How does a binder grip a surface made of loops? The site here mixes hydrophobic side chains, including several prolines, with polar groups and exposed backbone. A partner has to cover the greasy parts while replacing the hydrogen bonds to water that the polar parts give up.

The target is a PAAR domain-containing protein from Pseudomonadota, possibly just one domain of it: MIAKSEAYQSDACLERKNMIVPVVCIGDRTSHGGEVIEGFPHADVNGRIPAGVGHQVSCPKCGGTYPIVGPGPGPTLNNIEIAADGMSTACGAKLIAKETDVKLG

The starting binder is a nanobody of 120 residues: EVQLVESGGGLVQPGGSLRLSCAASGFTFSRYNMAWFRQAPGKEREFVAESFYEGIKFYGASVVGRFTMSRDDSKNTVYLQMNSLRAEDTAVYYCAASSSRSSEGDYDYWGQGTLVTVSS

This is the structural model for those sequences.
Amino acid sequence: MIAKSEAYQSDACLERKNMIVPVVCIGDRTSHGGEVIEGFPHADVNGRIPAGVGHQVSCPKCGGTYPIVGPGPGPTLNNIEIAADGMSTACGAKLIAKETDVKLG
Amino acid sequence: EVQLVESGGGLVQPGGSLRLSCAASGFTFSRYNMAWFRQAPGKEREFVAESFYEGIKFYGASVVGRFTMSRDDSKNTVYLQMNSLRAEDTAVYYCAASSSRSSEGDYDYWGQGTLVTVSS
């Protein structure tokens, strides 16, 4: 038995260790000063609503709203990839997750 | 040997509350999504709630706003707080566990269920 746990057999353990990123929620800001305005219905992350690929983000720099684009970290809700810190919108803004307690990896 | 053991079911009046527990053993709890399902007599099993990944929770439309799921990895236990109970919430409630990275994945393990009856 090597030092890795038996549940980690060359799976997401190593990826999580190297790629642990916070989940993006409604209200989170972007590098363009925008704000995530759409998320998964009926989902909750510490009282906030998580967002995914295709959900809309306002952008004052570019005008209007733009969807979150993939690829993301992999996990999906209802076949929609969950958005994480550092992902982009269609206008090129980067998502900035406020919540660091819940991470994908 | 994997075990999921539900408890906390019982008889409650409409508008009342109950808290269900599911104690898990025999697998690495922190790597599993934990979920609640329910089945009323003569109906298909219905999704109730899931604690997905490290703290994302999502709920069935019929229970959102009334039920709250939580998990305690240190105790290998998940909970379902059921508030504002209605007659239509009467069912056997099942705990389930999935190793899938996606909410639509299959469930590997199921408990035996605990009966909740909502009746005046």

Nothing here is measured: every structure and every effect is a computed prediction. Numbering runs sequentially along each chain, not by an antibody scheme. Each variant carries swaps in the nanobody and is compared with the template, the best design so far. At the outset, the nanobody meets the target mainly through its CDR2 and CDR3 loops.

What happens with two CDR2 swaps, Y to W at position 53 and F to G at position 58?

Prediction: a large loss. In the template, Y53 lies against target P75, L104 and G105, and F58 against target A43 and L77. The variant has no reliable placement. Enlarging one ring may crowd the interface and deleting the other may leave a hole, but their effects cannot be separated.

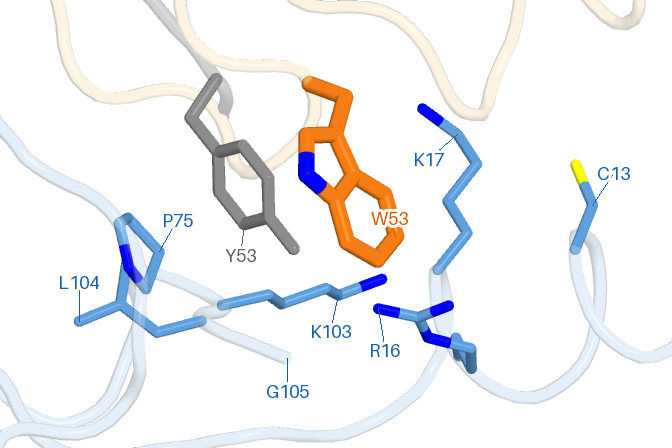
Y to W at position 53 near target P75, L104 and G105, with the old side chain gray, the new one orange and target residues blue. In every panel, a dashed line is a polar contact in that particular model; the text follows the consensus of the predictions, so the two can differ.

What about K to I at position 57, also in CDR2?

Prediction: the variant underperforms in silico. Both residues make a backbone-to-backbone hydrogen bond with target D44, while across the interface binder S102 loses its bond to target T76. Lysine's positive charge may suit the acidic D44, although no salt bridge is seen.

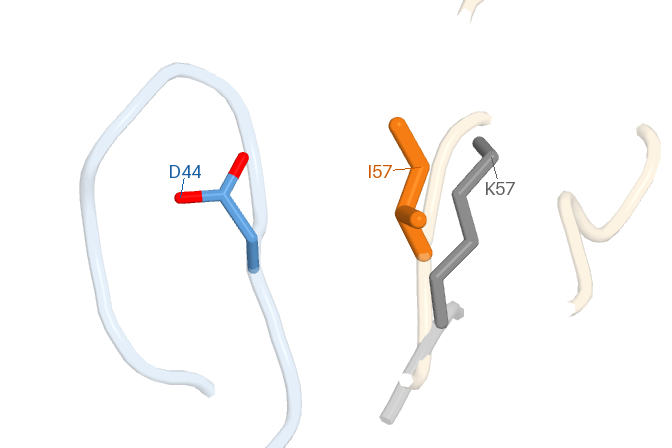
K to I at position 57, beside target D44.

How does CDR2 respond to F to N at position 52?

Prediction: the modelled interface deteriorates sharply. F52 rests on target P75, L77 and I82, and with asparagine no dependable complex emerges. A small polar amide is probably a poor cover for three hydrophobic side chains.

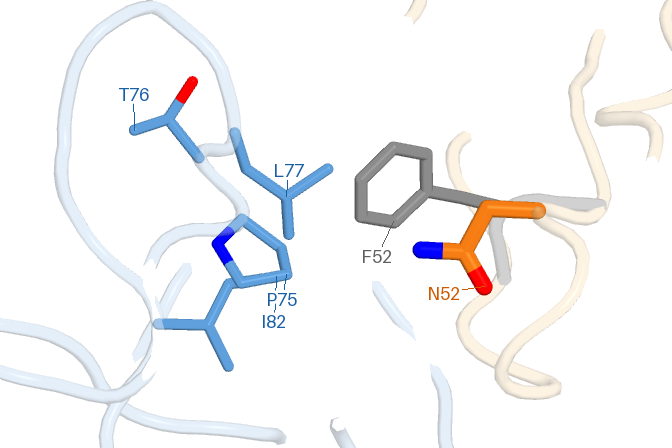
F to N at position 52, overlaid on the template's pose with target P75, T76, L77 and I82.

Suppose K to I at position 57 comes with S to R at position 102, in CDR3?

Prediction: strongly deleterious. The template bonds to target D44 through the K57 backbone and to target T76 through S102, whereas the variant cannot be placed with confidence. Since the isoleucine alone costs less, the long, positive arginine probably adds damage in this combination.

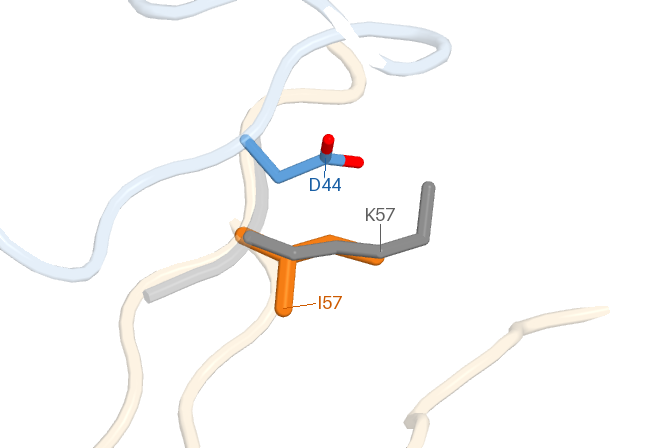
K to I at position 57, overlaid on the template's pose beside target D44.

What follows from E to F at position 104 of CDR3?

Prediction: a much weaker binder is expected. Binder E104 hydrogen-bonds to target T76 and to the backbone of N78 and N79, and also rests against both asparagines. A phenyl ring cannot supply such bonds, which may be why the variant finds no settled position.

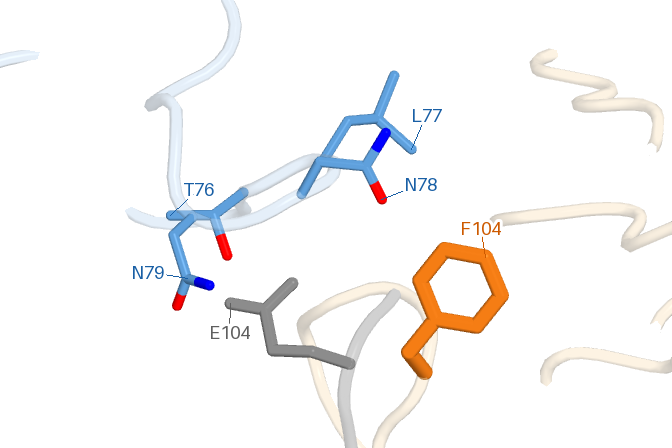
E to F at position 104, overlaid on the template's pose with target T76, L77, N78 and N79.

And G to N at position 55, within CDR2?

Prediction: the variant falls far short in silico. G55 only grazes target D44, V45 and V102, yet the model with asparagine is unreliable. Such light contacts do not explain the result; the loop may need glycine's unusual backbone freedom.

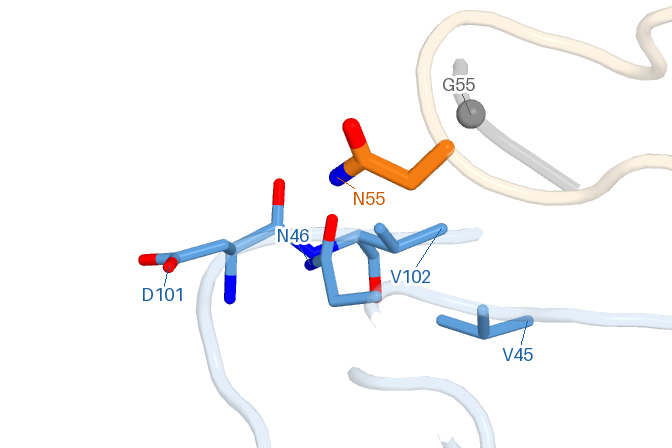
G to N at position 55, overlaid on the template's pose near target V45, N46, D101 and V102.

What comes of R to N at position 31 in CDR1, together with S to G at position 102?

Prediction: a loss. R31 has no lasting contact and N31 merely brushes target R16, while G102 gives up the serine's bond to target T76. The nanobody shifts. CDR2 gains contacts with target I82 and K103, but binder R101 leaves target P73 and P75, and binder S103 loses its backbone bond to T76. The trade seems to weaken the CDR3 hold, though neither swap is tested alone.

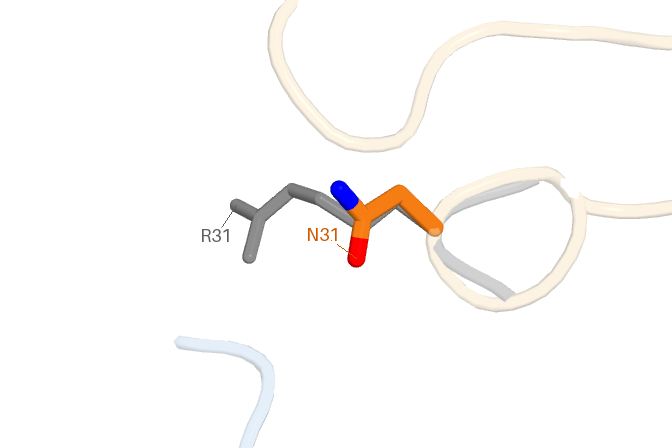
R to N at position 31, with the earlier binder overlaid on the variant's pose and no target residue close enough to draw.

What if the swaps are R to K at position 31 and E to D at position 54, in CDR1 and CDR2?

Prediction: the pair is severely deleterious, and no trustworthy pose remains. Both swaps preserve charge, and neither original residue touches the target consistently, so the contacts offer no explanation.

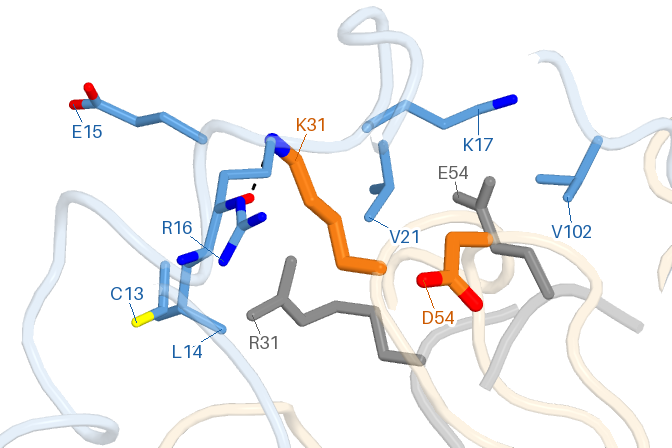
R to K at position 31 and E to D at position 54, with target residues including R16, K17, V21 and V102.

How does I to V at position 56 of CDR2 fare?

Prediction: a steep loss. I56 presses against target V45, while the valine variant has no convincing placement. Valine is just one carbon smaller, which suggests that this hydrophobic spot needs to be filled closely.

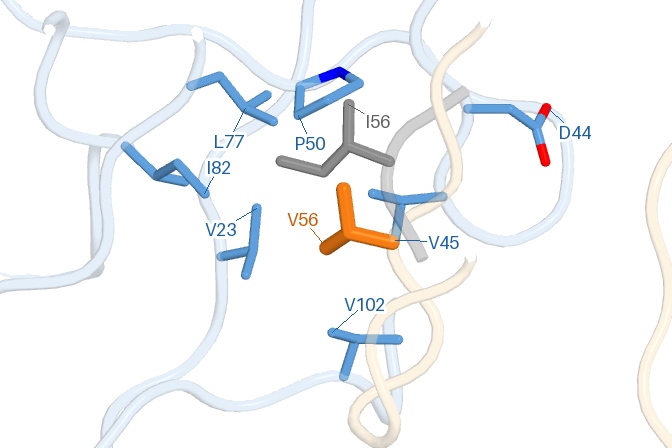
I to V at position 56, among target V23, V45, P50, L77 and I82.

In CDR3, what is the effect of S to I at position 103?

Prediction: the variant underperforms by a wide margin. Binder S103 pairs backbone to backbone with target T76, touches L77 and hydrogen-bonds to the N78 backbone. With isoleucine, the complex becomes uncertain. A larger side chain probably obstructs this close approach to the target's main chain.

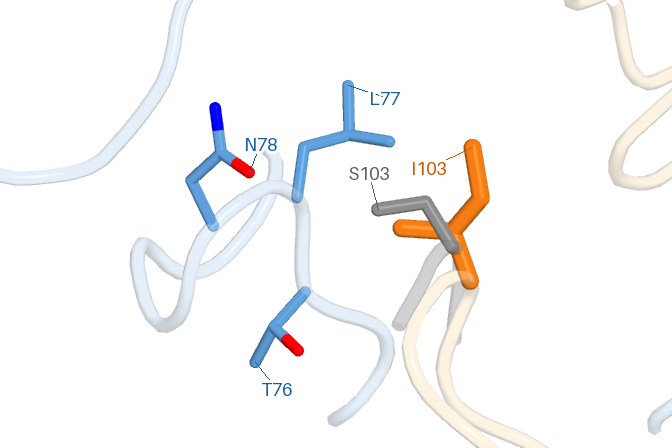
S to I at position 103, next to target T76, L77 and N78.

Now take F to W at position 58 with R to F at position 101, in CDR2 and CDR3: what results?

Prediction: the modelled interface deteriorates greatly, and the pose moves. W58 keeps target A43 and L77 and adds F40, H42 and N78. Where R101 bonds to the target P73 backbone and lies on P75, F101 instead meets target L14 and R16. Losing that anchor may outweigh the broader aromatic contact, but either swap could be responsible.

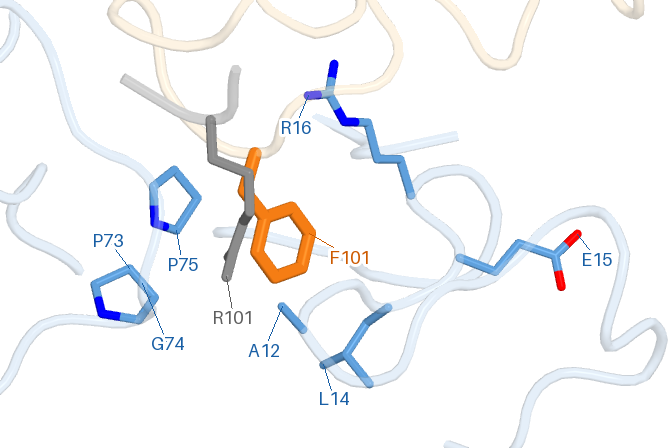
R to F at position 101, with target L14, R16, P73 and P75.

What does E to A at position 104 do?

Prediction: it is highly deleterious. A methyl group cannot reproduce the glutamate's hydrogen bonds to target T76, N78 and N79, and no credible pose is found. With both small alanine and large phenylalanine faring badly, the missing polar group is a likelier cause than crowding.

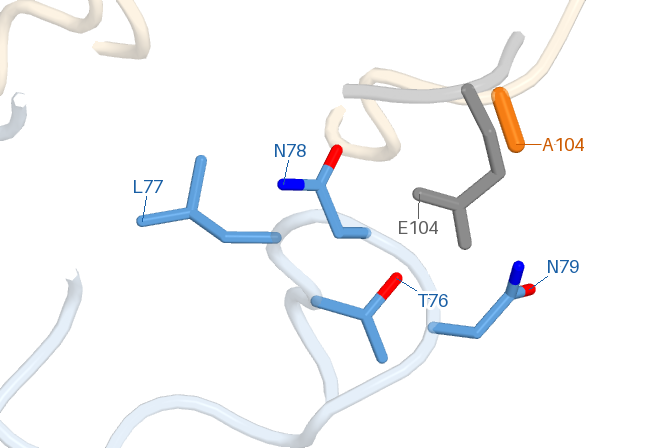
E to A at position 104, overlaid on the template's pose with target T76, L77, N78 and N79.

What about E to Q at position 54?

Prediction: the variant outperforms in silico and becomes the template, so Q54 is carried forward. Neither residue holds a consistent target contact in this comparison, leaving the gain unexplained by contacts. Chemically, the swap keeps the length, removes a negative charge and adds a hydrogen-bond donor.

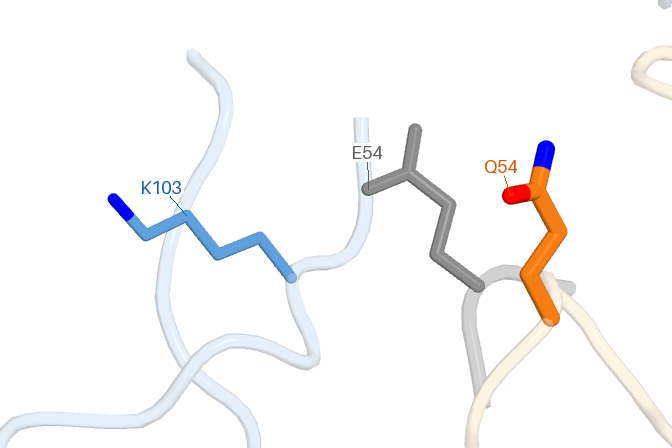
E to Q at position 54, near target K103.

How does this template take two CDR3 swaps, S to I at position 99 and S to D at position 102?

Prediction: a stronger binder is expected, and both swaps join the template. Position 99 makes no persistent contact before or after. S102 simply rests against target T76 in the Q54 design, whereas D102 hydrogen-bonds to both its backbone and its side chain. Binder Y53 also gains target V23, G74 and I82, while I56 loses target V102. A carboxylate suits threonine's NH and hydroxyl donors, but I99 could help indirectly, so the credit stays with the pair.

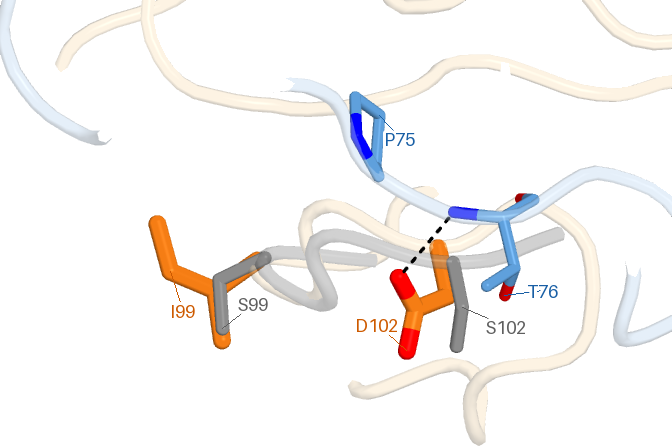
S to D at position 102 and S to I at position 99, with target P75 and T76.

With I99 and D102 in place, what is the effect of Q to E at position 54?

Prediction: a large loss. In this template, Q54 hydrogen-bonds to the backbone of target V21 and V23 and lies against P22 and V23. E54 only touches V21, and binder Y53 loses target G74. An amide can both donate and accept, while a carboxylate only accepts and is costly to bury, which may explain why glutamine leads in both comparisons.

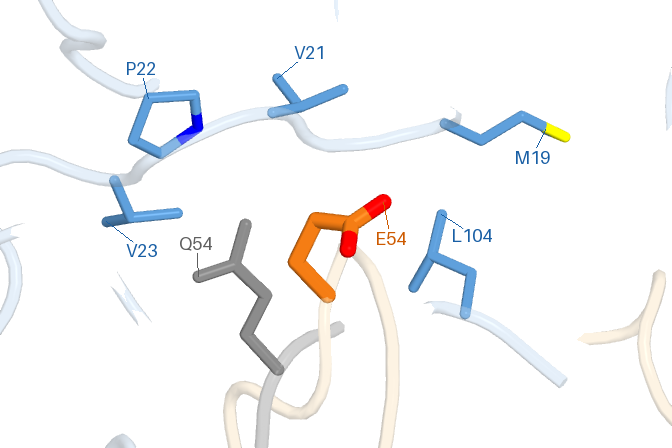
Q to E at position 54, with target V21, P22 and V23.

What happens on combining Y to E at position 53 with D to R at position 102?

Prediction: the variant is expected to bind far more weakly, and its placement is unresolved. Y53 covers target V23, G74, P75 and I82, and D102 bonds to target T76. One swap offers a charge to a nonpolar patch, and the other replaces a short acceptor with a long donor. Either could do the harm.

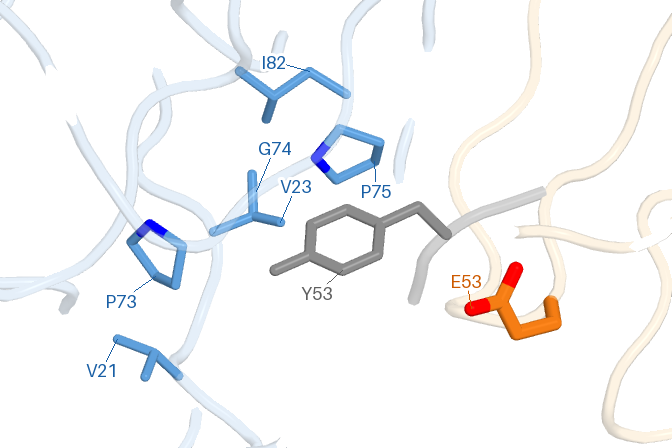
Y to E at position 53, overlaid on the template's pose with target V23, G74, P75 and I82.

How does E to T at position 104 compare?

Prediction: it underperforms badly. Threonine keeps none of the glutamate's contacts with target T76, N78 and N79. The nanobody moves, and Y53 comes away from target V23, G74 and I82. Polarity alone seems insufficient: all three replacements lack glutamate's carboxylate and its flexible reach.

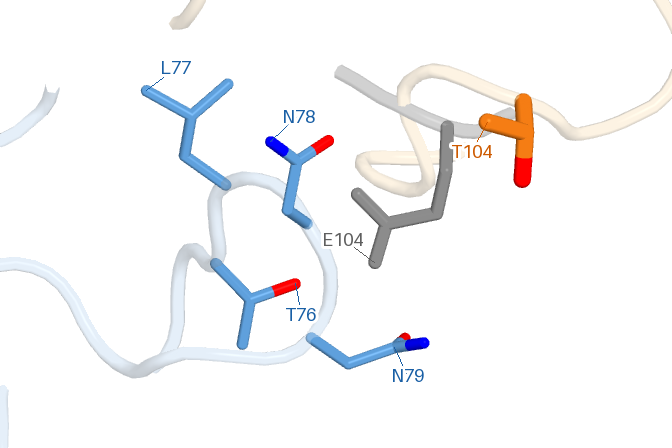
E to T at position 104, beside target T76, L77, N78 and N79.

And S to N at position 103?

Prediction: the modelled interface is much poorer. N103 still touches target L77 and forms a hydrogen bond with N78, but the serine's bonds to the T76 and N78 backbone disappear. As the pose shifts, binder Y53 loses target V23 and G74, and Q54 its bond to target V21. Both a polar and a nonpolar replacement fare badly, so serine's small size probably matters.

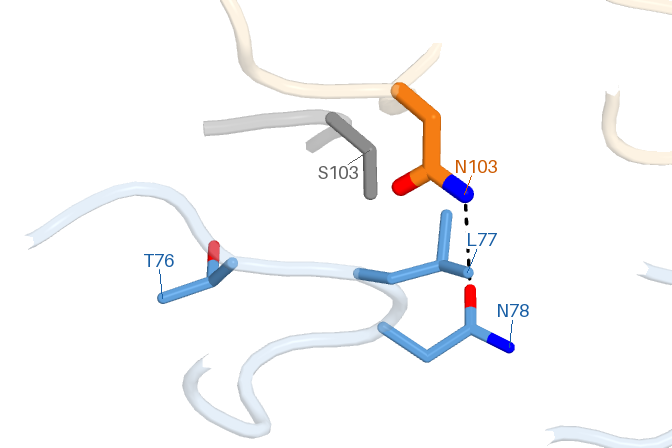
S to N at position 103, beside target T76, L77 and N78.

The best design overall carries E to Q at position 54, S to I at position 99 and S to D at position 102. It far outperforms the starting nanobody in silico, with moderate confidence in its modelled interface.

Its sequence is: EVQLVESGGGLVQPGGSLRLSCAASGFTFSRYNMAWFRQAPGKEREFVAESFYQGIKFYGASVVGRFTMSRDDSKNTVYLQMNSLRAEDTAVYYCAASISRDSEGDYDYWGQGTLVTVSS

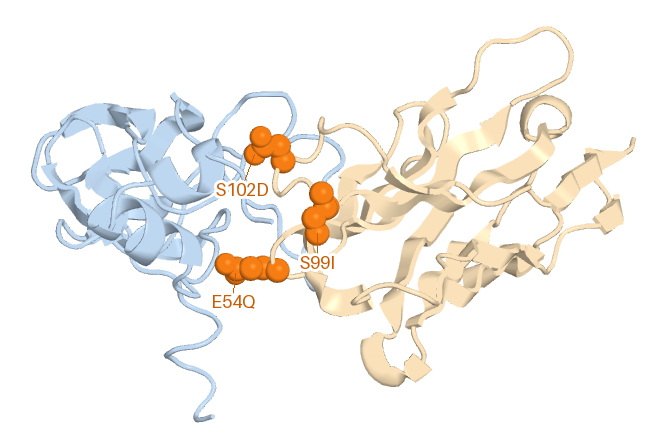
The whole final complex, with the target pale blue, the binder pale orange and side chains that differ from the start as orange spheres.

What, then, does this target want? The predictions favor a hydrophobic CDR2 face, with F52, Y53, I56 and F58 together covering target V23, V45, P75, L77 and I82. Single swaps support the ring at 52 and the full isoleucine at 56, while the evidence for 53 and 58 comes from paired swaps. Alongside them, the models prefer a neutral amide at 54 facing the target V21 and V23 backbone, glycine at 55 and lysine at 57. The backbones of binder K57 and Y59 pair with target D44 and H42.

In CDR3, they favor a polar network along target P73 to N79: R101 reaching the P73 backbone, D102 bonding to T76 (tested together with I99), a small serine at 103, and glutamate at 104 spanning T76, N78 and N79. They advise against shrinking the hydrophobic side chains, placing an acid at 54, enlarging 55 or 103, and removing the carboxylate at 104, and more tentatively against arginine at 102.